The target was a cold shock domain-containing protein from Chitinophagaceae. Its site consisted of several β-strands and a short loop, with charged and aromatic side chains lying close together. The binder was an antibody Fv. All structures and binding effects described here were inferred by computation, and none was measured.

Target sequence: MRKGVVSYFNSGKGFGFIEDHENGRRLFVHQSSADLMLQEGLEVFFESERGPKGYTAVHVSGSKPQEIQ

Starting antibody: VH: EVKLDETGGGLVQPGRPMKLSCVASGFSITNIFINWVRQSPEKGLEWVAQIYSEDEDVETYYSDSVKGRFTISRDDSKSSVYLQMNNLRVEDMGIYYCTGYYNRKLYWGQGTSVTVSS VL: DVVMTQTPLSLPVSLGDQASISCRSSQSDPLAIANSYNRWYLQKPGQSPKVLIYKYSNRASGVPDRFSGSGSGTDFTLKISRVEAEDLGVYFCSQDLEHSITFGGGTKLEIK

Backbone model:
Amino acid sequence: MRKGVVSYFNSGKGFGFIEDHENGRRLFVHQSSADLMLQEGLEVFFESERGPKGYTAVHVSGSKPQEIQ
Amino acid sequence: EVKLDETGGGLVQPGRPMKLSCVASGFSITNIFINWVRQSPEKGLEWVAQIYSEDEDVETYYSDSVKGRFTISRDDSKSSVYLQMNNLRVEDMGIYYCTGYYNRKLYWGQGTSVTVSS
Amino acid sequence: DVVMTQTPLSLPVSLGDQASISCRSSQSDPLAIANSYNRWYLQKPGQSPKVLIYKYSNRASGVPDRFSGSGSGTDFTLKISRVEAEDLGVYFCSQDLEHSITFGGGTKLEIK
């Protein structure tokens, strides 16, 4: 689980980029992969997924998921 | 402490090779972009090459001015990134920096000087 | 190739003056611009560049508030409201692109 910030978001088309806080990689994100409304400047948690066209952010949330013990 | 340290510069004749090293301290270079940037009076700051690695997949990129002559590589066990410079030209001389973005901050090394002269 | 145009090349000032430096990137692709990252740096003699401003207007840690940045898209500006002696040196801008970095040519801020 990684942490980042929404660096760009096009609300009309429902996509943007997340900047990874650790390494600065900018990952494509679609609104359908998030459990909250995305907007530029929003801090999020996410998972990185490598696809044929590069890295995509998935399972995007506004809070760190609770671990089940 | 997080830092980058370049070594390996010096005097070299045109047409000869030289290898630079960049050692990272205080963080893992896994999943980190490392760039080489050089600086000369004539051209100012100029991007040279980039390396990124995740899960043993390595991506490398080069400026057109060095493509085919320079090779960027890494050895994670030594926390090091290298720039192998072959067939050096006078226009390659300058101060070479490595840079890395880690934990929302951009780090620059101190630089290593490369002089290309006959 | 993306070219970063930085003006002016030399900026003579008196201490206490306001200073303004501008950069413009030749990048024209809206998605590449949205996926880019810009910075302002100060380089003092014998030192590596030090980040002052990132992403148009954000001050890096420890940078005095007399430094401010502004801009959008491909155009961005650095301002110093009251120049102090420690601000003298060479200023650079940069733009991170997907797999490369483009730098401005530099502005020497010096006492006239």

Numbering runs sequentially along each chain rather than following an antibody scheme. In the starting model, the heavy-chain CDR-H1 and CDR-H3 met the target loop of H21, E22 and N23, while CDR-H2 faced target R25 and Y55. The light-chain CDR-L1 lay against target Y8, F15, F17 and R26. Both chains reached target E19, which formed a salt bridge with light-chain K55. Each round began from the best design so far, called the parent sequence.

## Round 1: heavy-chain Y101K, light-chain Y37I

Heavy-chain Y101K with light-chain Y37I left computed binding about level, and the parent sequence stayed. In CDR-H3, the tyrosine had hydrogen-bonded to target E19 and rested against N23 and G24, whereas lysine made only a salt bridge to E19. In CDR-L1, isoleucine touched target R26 instead of E19, and light-chain D96 and L97 gained backbone hydrogen bonds to R26. Gains and losses may have cancelled.

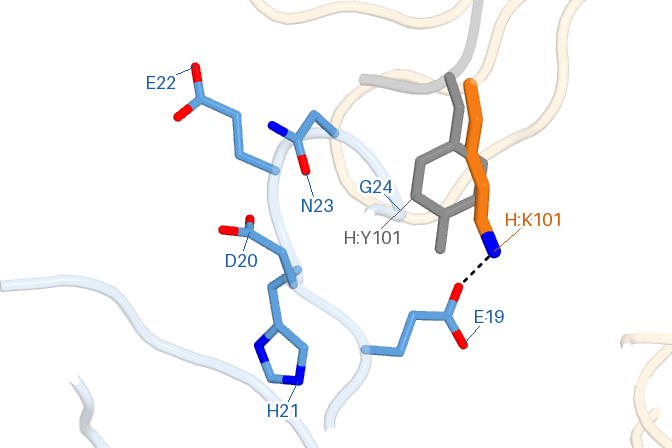
Heavy-chain Y101K beside target E19 through G24, with the old side chain gray, the new one orange and target residues blue. These views use one predicted model apiece and draw its polar contacts as dashes; the text goes by what most predictions agree on, which may be fewer bonds.

## Round 2: heavy-chain Y52K

Heavy-chain Y52K underperformed in silico and was dropped. This CDR-H2 tyrosine had lain against target R25. The variant could not be placed reliably, so its contacts are unknown, though exchanging a ring for a positive charge beside an arginine was plausibly unfavorable.

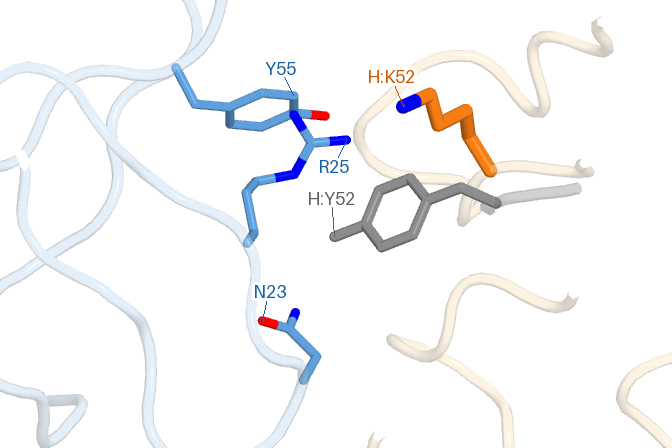
Heavy-chain Y52K, overlaid on the parent's pose, with target N23, R25 and Y55.

## Round 3: heavy-chain F33S

Heavy-chain F33S made little predicted difference and was not kept. In CDR-H1, the ring's contact with target R25 gave way to a serine hydrogen bond, and heavy-chain E54 gained a salt bridge to target R2. These polar contacts may have offset the lost packing.

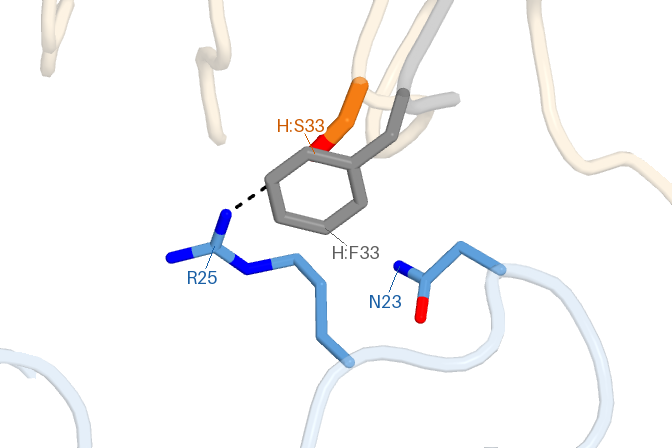
Heavy-chain F33S with target N23 and R25.

## Round 4: heavy-chain I32K and D57W

Heavy-chain I32K and D57W together gave a predicted gain, and both entered the parent sequence. In CDR-H1, lysine preserved the isoleucine's contact with target N23 and added packing and a salt bridge with E22. In CDR-H2, aspartate had only grazed target R50, whereas tryptophan lay against it, offering the kind of broad ring that suits arginine. Heavy-chain Y101 also gained contact with target E22. Either replacement, or both, could explain the result.

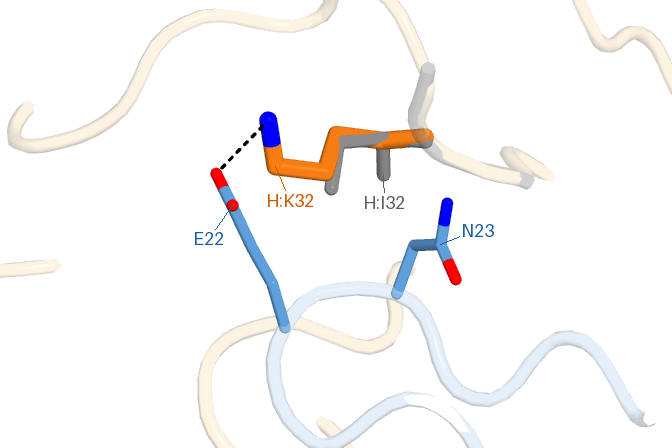
Heavy-chain I32K with target E22 and N23.

## Round 5: heavy-chain Y101R

With heavy-chain Y101R, computed binding went down, so tyrosine stayed. Arginine formed a salt bridge to target E19 but gave up the ring's packing along E22, N23 and G24, and brought its charge near target R26. Heavy-chain Y102 also lost contact with target E22. Repulsion and lost packing probably outweighed the salt bridge and a new backbone hydrogen bond between light-chain L97 and target R26.

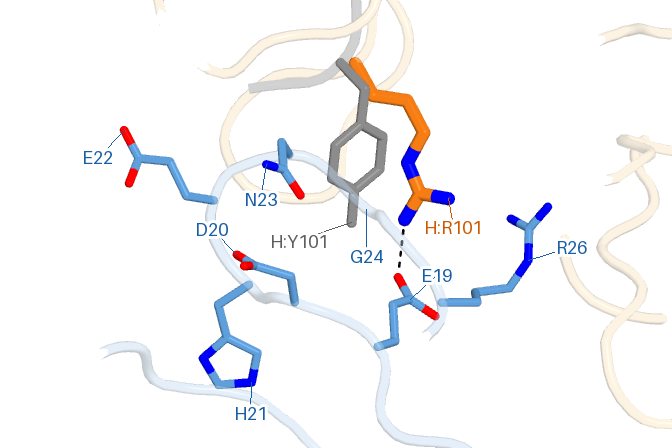
Heavy-chain Y101R with target E19 through G24 and R26.

## Round 6: heavy-chain Y101H, light-chain Y37F

Pairing heavy-chain Y101H with light-chain Y37F produced a predicted loss, and neither was kept. Histidine still met target N23 and G24 but lacked the hydrogen bond to E19, and both it and heavy-chain Y102 lost packing against target E22. Phenylalanine touched target E19 as the light-chain tyrosine had. The lost contacts pointed toward CDR-H3, although the replacements were not tested separately.

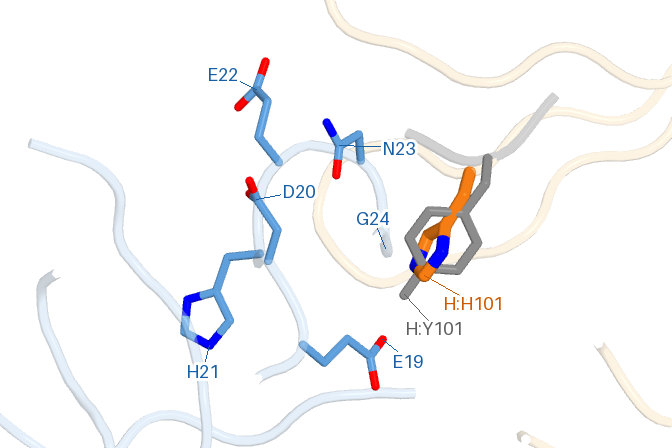
Heavy-chain Y101H with target E19 through G24.

## Round 7: heavy-chain N31G

Heavy-chain N31G outperformed the parent sequence in silico and was carried forward. This CDR-H1 position hydrogen-bonded to target N23 through its backbone, so the bond survived removal of the side chain. Elsewhere, light-chain N35 lost packing against target R26. The contacts did not explain the gain, though glycine's wider range of backbone angles may have eased the loop's fit.

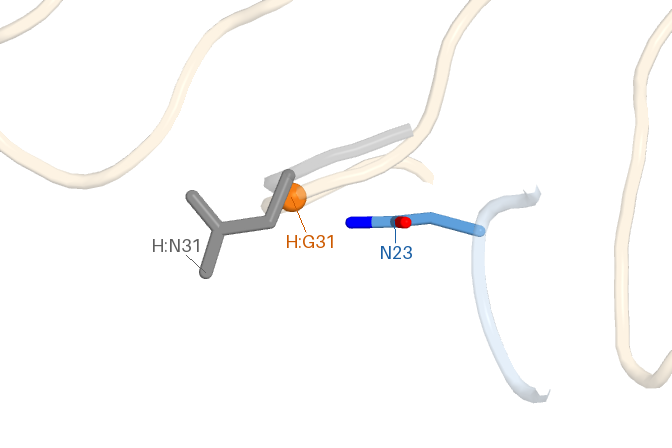
Heavy-chain N31G with target N23.

## Round 8: heavy-chain Y101F, light-chain A34G

Heavy-chain Y101F with light-chain A34G caused a large predicted loss and was discarded. Lacking the hydroxyl, phenylalanine lost the hydrogen bond to target E19, along with contact with E22. The CDR-L1 alanine had nestled against target Y8 and F17, while glycine scarcely reached Y8. Both chains lost contacts, so neither replacement could be singled out.

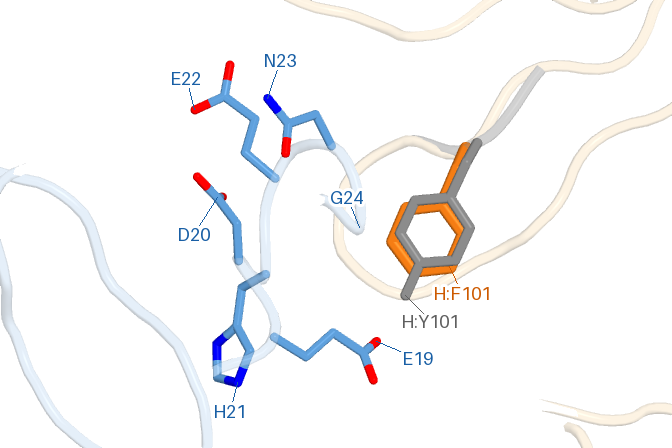
Heavy-chain Y101F with target E19 through G24.

## Round 9: light-chain Y37P

Computed binding held roughly steady with light-chain Y37P, which was not adopted. Proline contacted target R26 in place of E19. Light-chain N35 gained packing and light-chain D96 a salt bridge with target R26, but heavy-chain R104 came near the similarly charged target K3. These shifts may have balanced out.

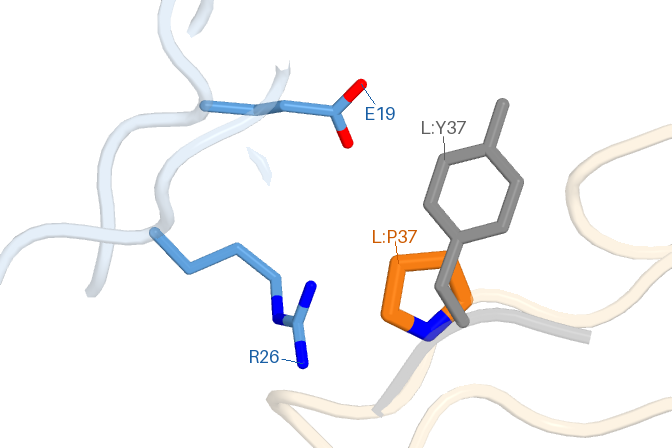
Light-chain Y37P with target E19 and R26.

## Round 10: heavy-chain Y101S

Heavy-chain Y101S sent computed binding sharply down and was rejected. Serine retained a hydroxyl, yet made no hydrogen bond to target E19 and only brushed E22 and N23. It was probably too short to cover the loop surface that tyrosine had spanned.

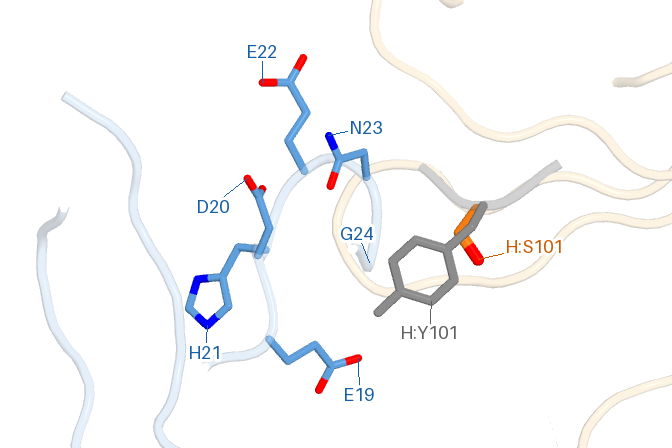
Heavy-chain Y101S with target E19 through G24.

## Round 11: light-chain Y37Q

Computed binding went up with light-chain Y37Q, which joined the parent sequence. Tyrosine had merely leaned on target E19, whereas glutamine hydrogen-bonded to it. A neutral amide donor plausibly suited this carboxylate better than a ring did. Heavy-chain Y101 lost its own hydrogen bond to target E19, suggesting that this bond was dispensable once another donor was present.

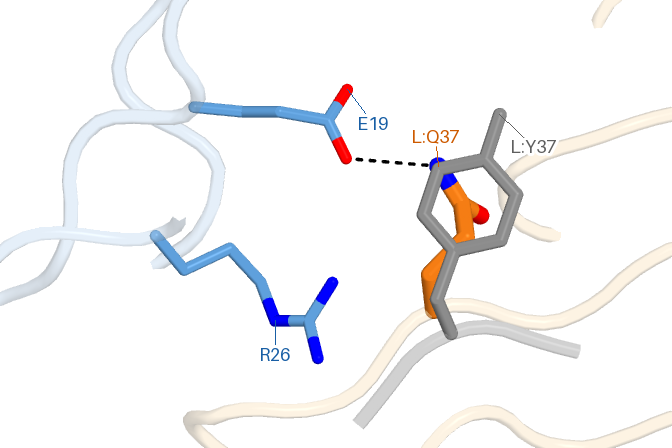
Light-chain Y37Q with target E19 and R26.

## Round 12: light-chain Q37K

Light-chain Q37K underperformed in silico, and glutamine remained. Lysine replaced the hydrogen bond to target E19 with a salt bridge and also bonded to the backbone of target G24. However, it pressed against the positive target R26, which lost a hydrogen bond with light-chain N35. As in round 5, the cost of approaching that arginine may have exceeded the benefit of the salt bridge.

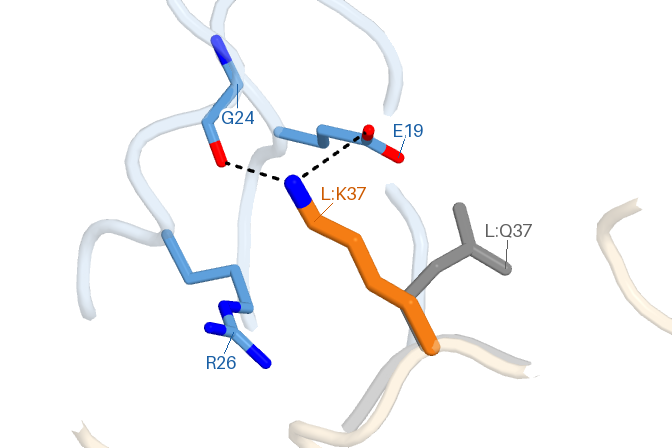
Light-chain Q37K with target E19, G24 and R26.

## Round 13: heavy-chain K32N and N103P

Heavy-chain K32N and N103P together brought a large predicted loss, and both were dropped. Asparagine gave up the lysine's salt bridge to target E22 and hardly reached E22 or N23. In CDR-H3, proline, which has no amide hydrogen and constrains the backbone, lost the main-chain hydrogen bond to target E22. Heavy-chain Y102 also left that glutamate, and light-chain N35 lost a hydrogen bond to target R26. The loosened hold on target E22 was a likely cause, with each replacement's share unknown.

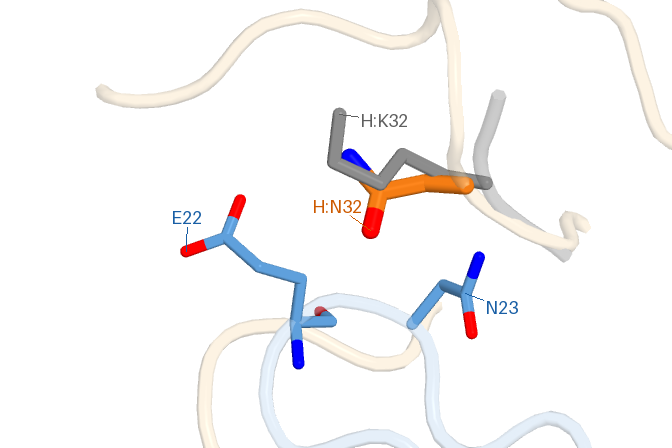
Heavy-chain K32N with target E22 and N23.

## Round 14: heavy-chain W57H

Heavy-chain W57H performed about the same in silico, so tryptophan stayed. In the parent, tryptophan lay against target R50 and hydrogen-bonded to target Y55. Histidine did both and added a hydrogen bond to R50, suggesting that a smaller nitrogen-containing ring could fill the same role.

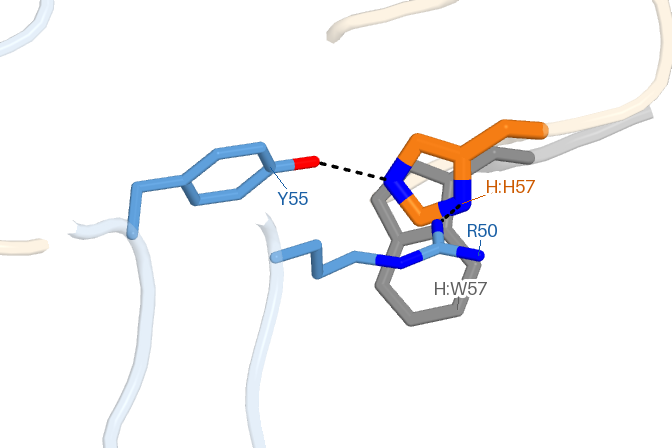
Heavy-chain W57H with target R50 and Y55.

## Round 15: heavy-chain E59Q

After heavy-chain E59Q, computed binding fell steeply, and the replacement was discarded. The CDR-H2 glutamate had formed a salt bridge with target R25 and a hydrogen bond with Y55, while glutamine made only glancing contact with either. Hydrogen bonds from heavy-chain W57 to target Y55 and from light-chain N35 to target R26 also disappeared, although heavy-chain Y52 gained one to target R25. Because glutamine is nearly the same size as glutamate, the charge was probably what mattered.

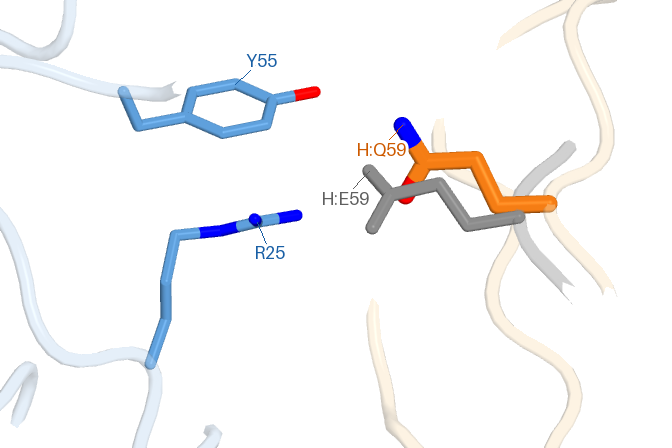
Heavy-chain E59Q with target R25 and Y55.

## Round 16: heavy-chain R104H

Heavy-chain R104H underperformed by a wide margin in silico and was not kept. At this CDR-H3 position, histidine retained the packing and backbone bond with target H21 and added another hydrogen bond to it. Shorter and mostly neutral, it lost the arginine's salt bridge to target E43, which was the likeliest cause. Light-chain N35 again lost a hydrogen bond to target R26.

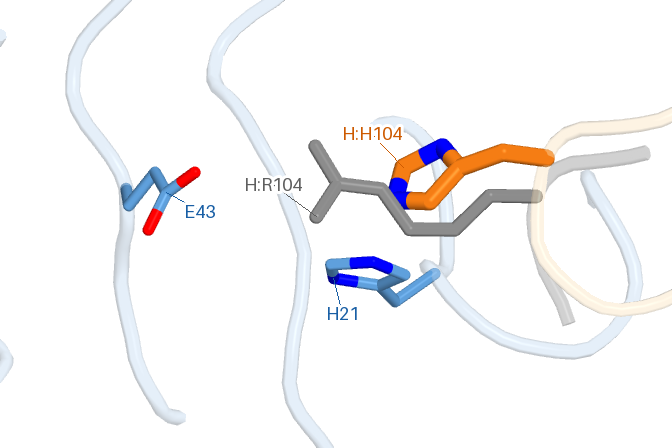
Heavy-chain R104H with target H21 and E43.

## Round 17: light-chain A34L

Light-chain A34L gave a predicted loss, leaving the parent sequence unchanged. Leucine touched target Y8 and F17 as alanine had, but light-chain L31 lost contact with target F17, and light-chain N35 lost a hydrogen bond to target R26. The extra bulk may have displaced its CDR-L1 neighbors. Heavy-chain Y101 regained its bond to target E19, as in rounds 12 and 16, without rescuing the variant.

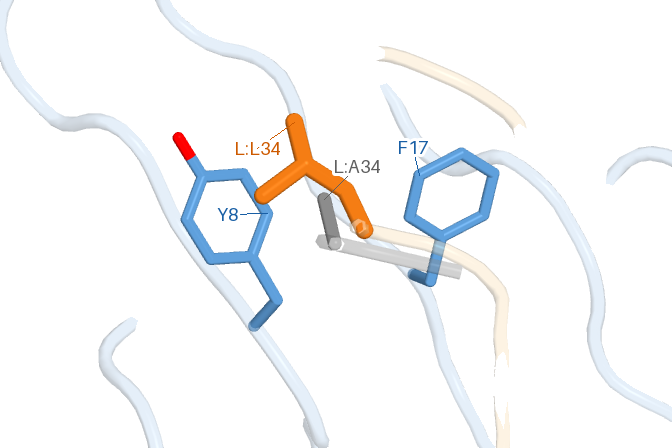
Light-chain A34L with target Y8 and F17.

## The resulting design

The best design carried heavy-chain N31G, I32K and D57W together with light-chain Y37Q. It far outperformed the starting antibody in silico, and its interface was predicted with confidence.

Final antibody: VH: EVKLDETGGGLVQPGRPMKLSCVASGFSITGKFINWVRQSPEKGLEWVAQIYSEDEWVETYYSDSVKGRFTISRDDSKSSVYLQMNNLRVEDMGIYYCTGYYNRKLYWGQGTSVTVSS VL: DVVMTQTPLSLPVSLGDQASISCRSSQSDPLAIANSQNRWYLQKPGQSPKVLIYKYSNRASGVPDRFSGSGSGTDFTLKISRVEAEDLGVYFCSQDLEHSITFGGGTKLEIK

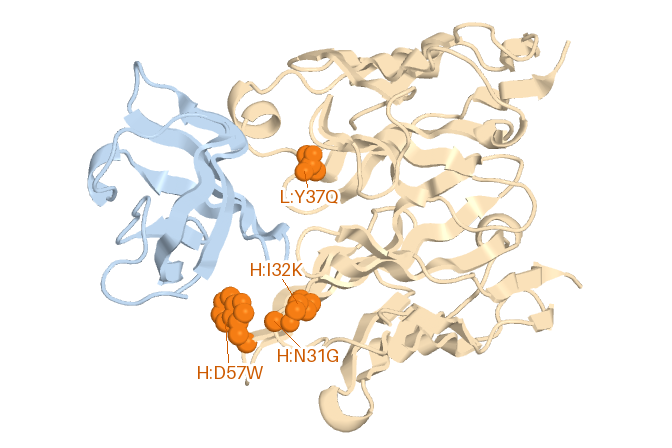
The whole final complex, with the target pale blue, the antibody pale orange and side chains that differ from the start as orange spheres.

## What this target wanted from a binder

The predictions favored complementary charges at heavy-chain E59, facing target R25, and heavy-chain R104, facing target E43. Even conservative replacements there caused large predicted losses. Along the target loop, they favored tyrosine at heavy-chain 101 and glycine at heavy-chain 31. They also favored holding target E22 with heavy-chain K32 and the backbone of heavy-chain N103, though that evidence came only from paired replacements.

Beside the target's arginines, the models preferred tyrosine to lysine at heavy-chain 52, accepted tryptophan or histidine at heavy-chain 57, and tolerated phenylalanine or serine at heavy-chain 33. Target E19 was best served by a neutral hydrogen-bond donor, glutamine, at light-chain 37. The aromatic patch of target Y8, F15 and F17 suited light-chain L31 alongside a small alanine at light-chain 34.

The predictions argued against shrinking heavy-chain Y101 to serine, enlarging light-chain A34 or neutralizing the salt bridges to target R25 and E43. Adding positive charge to reach target E19 never improved computed binding, possibly because target R26 lay close by and existing contacts were given up.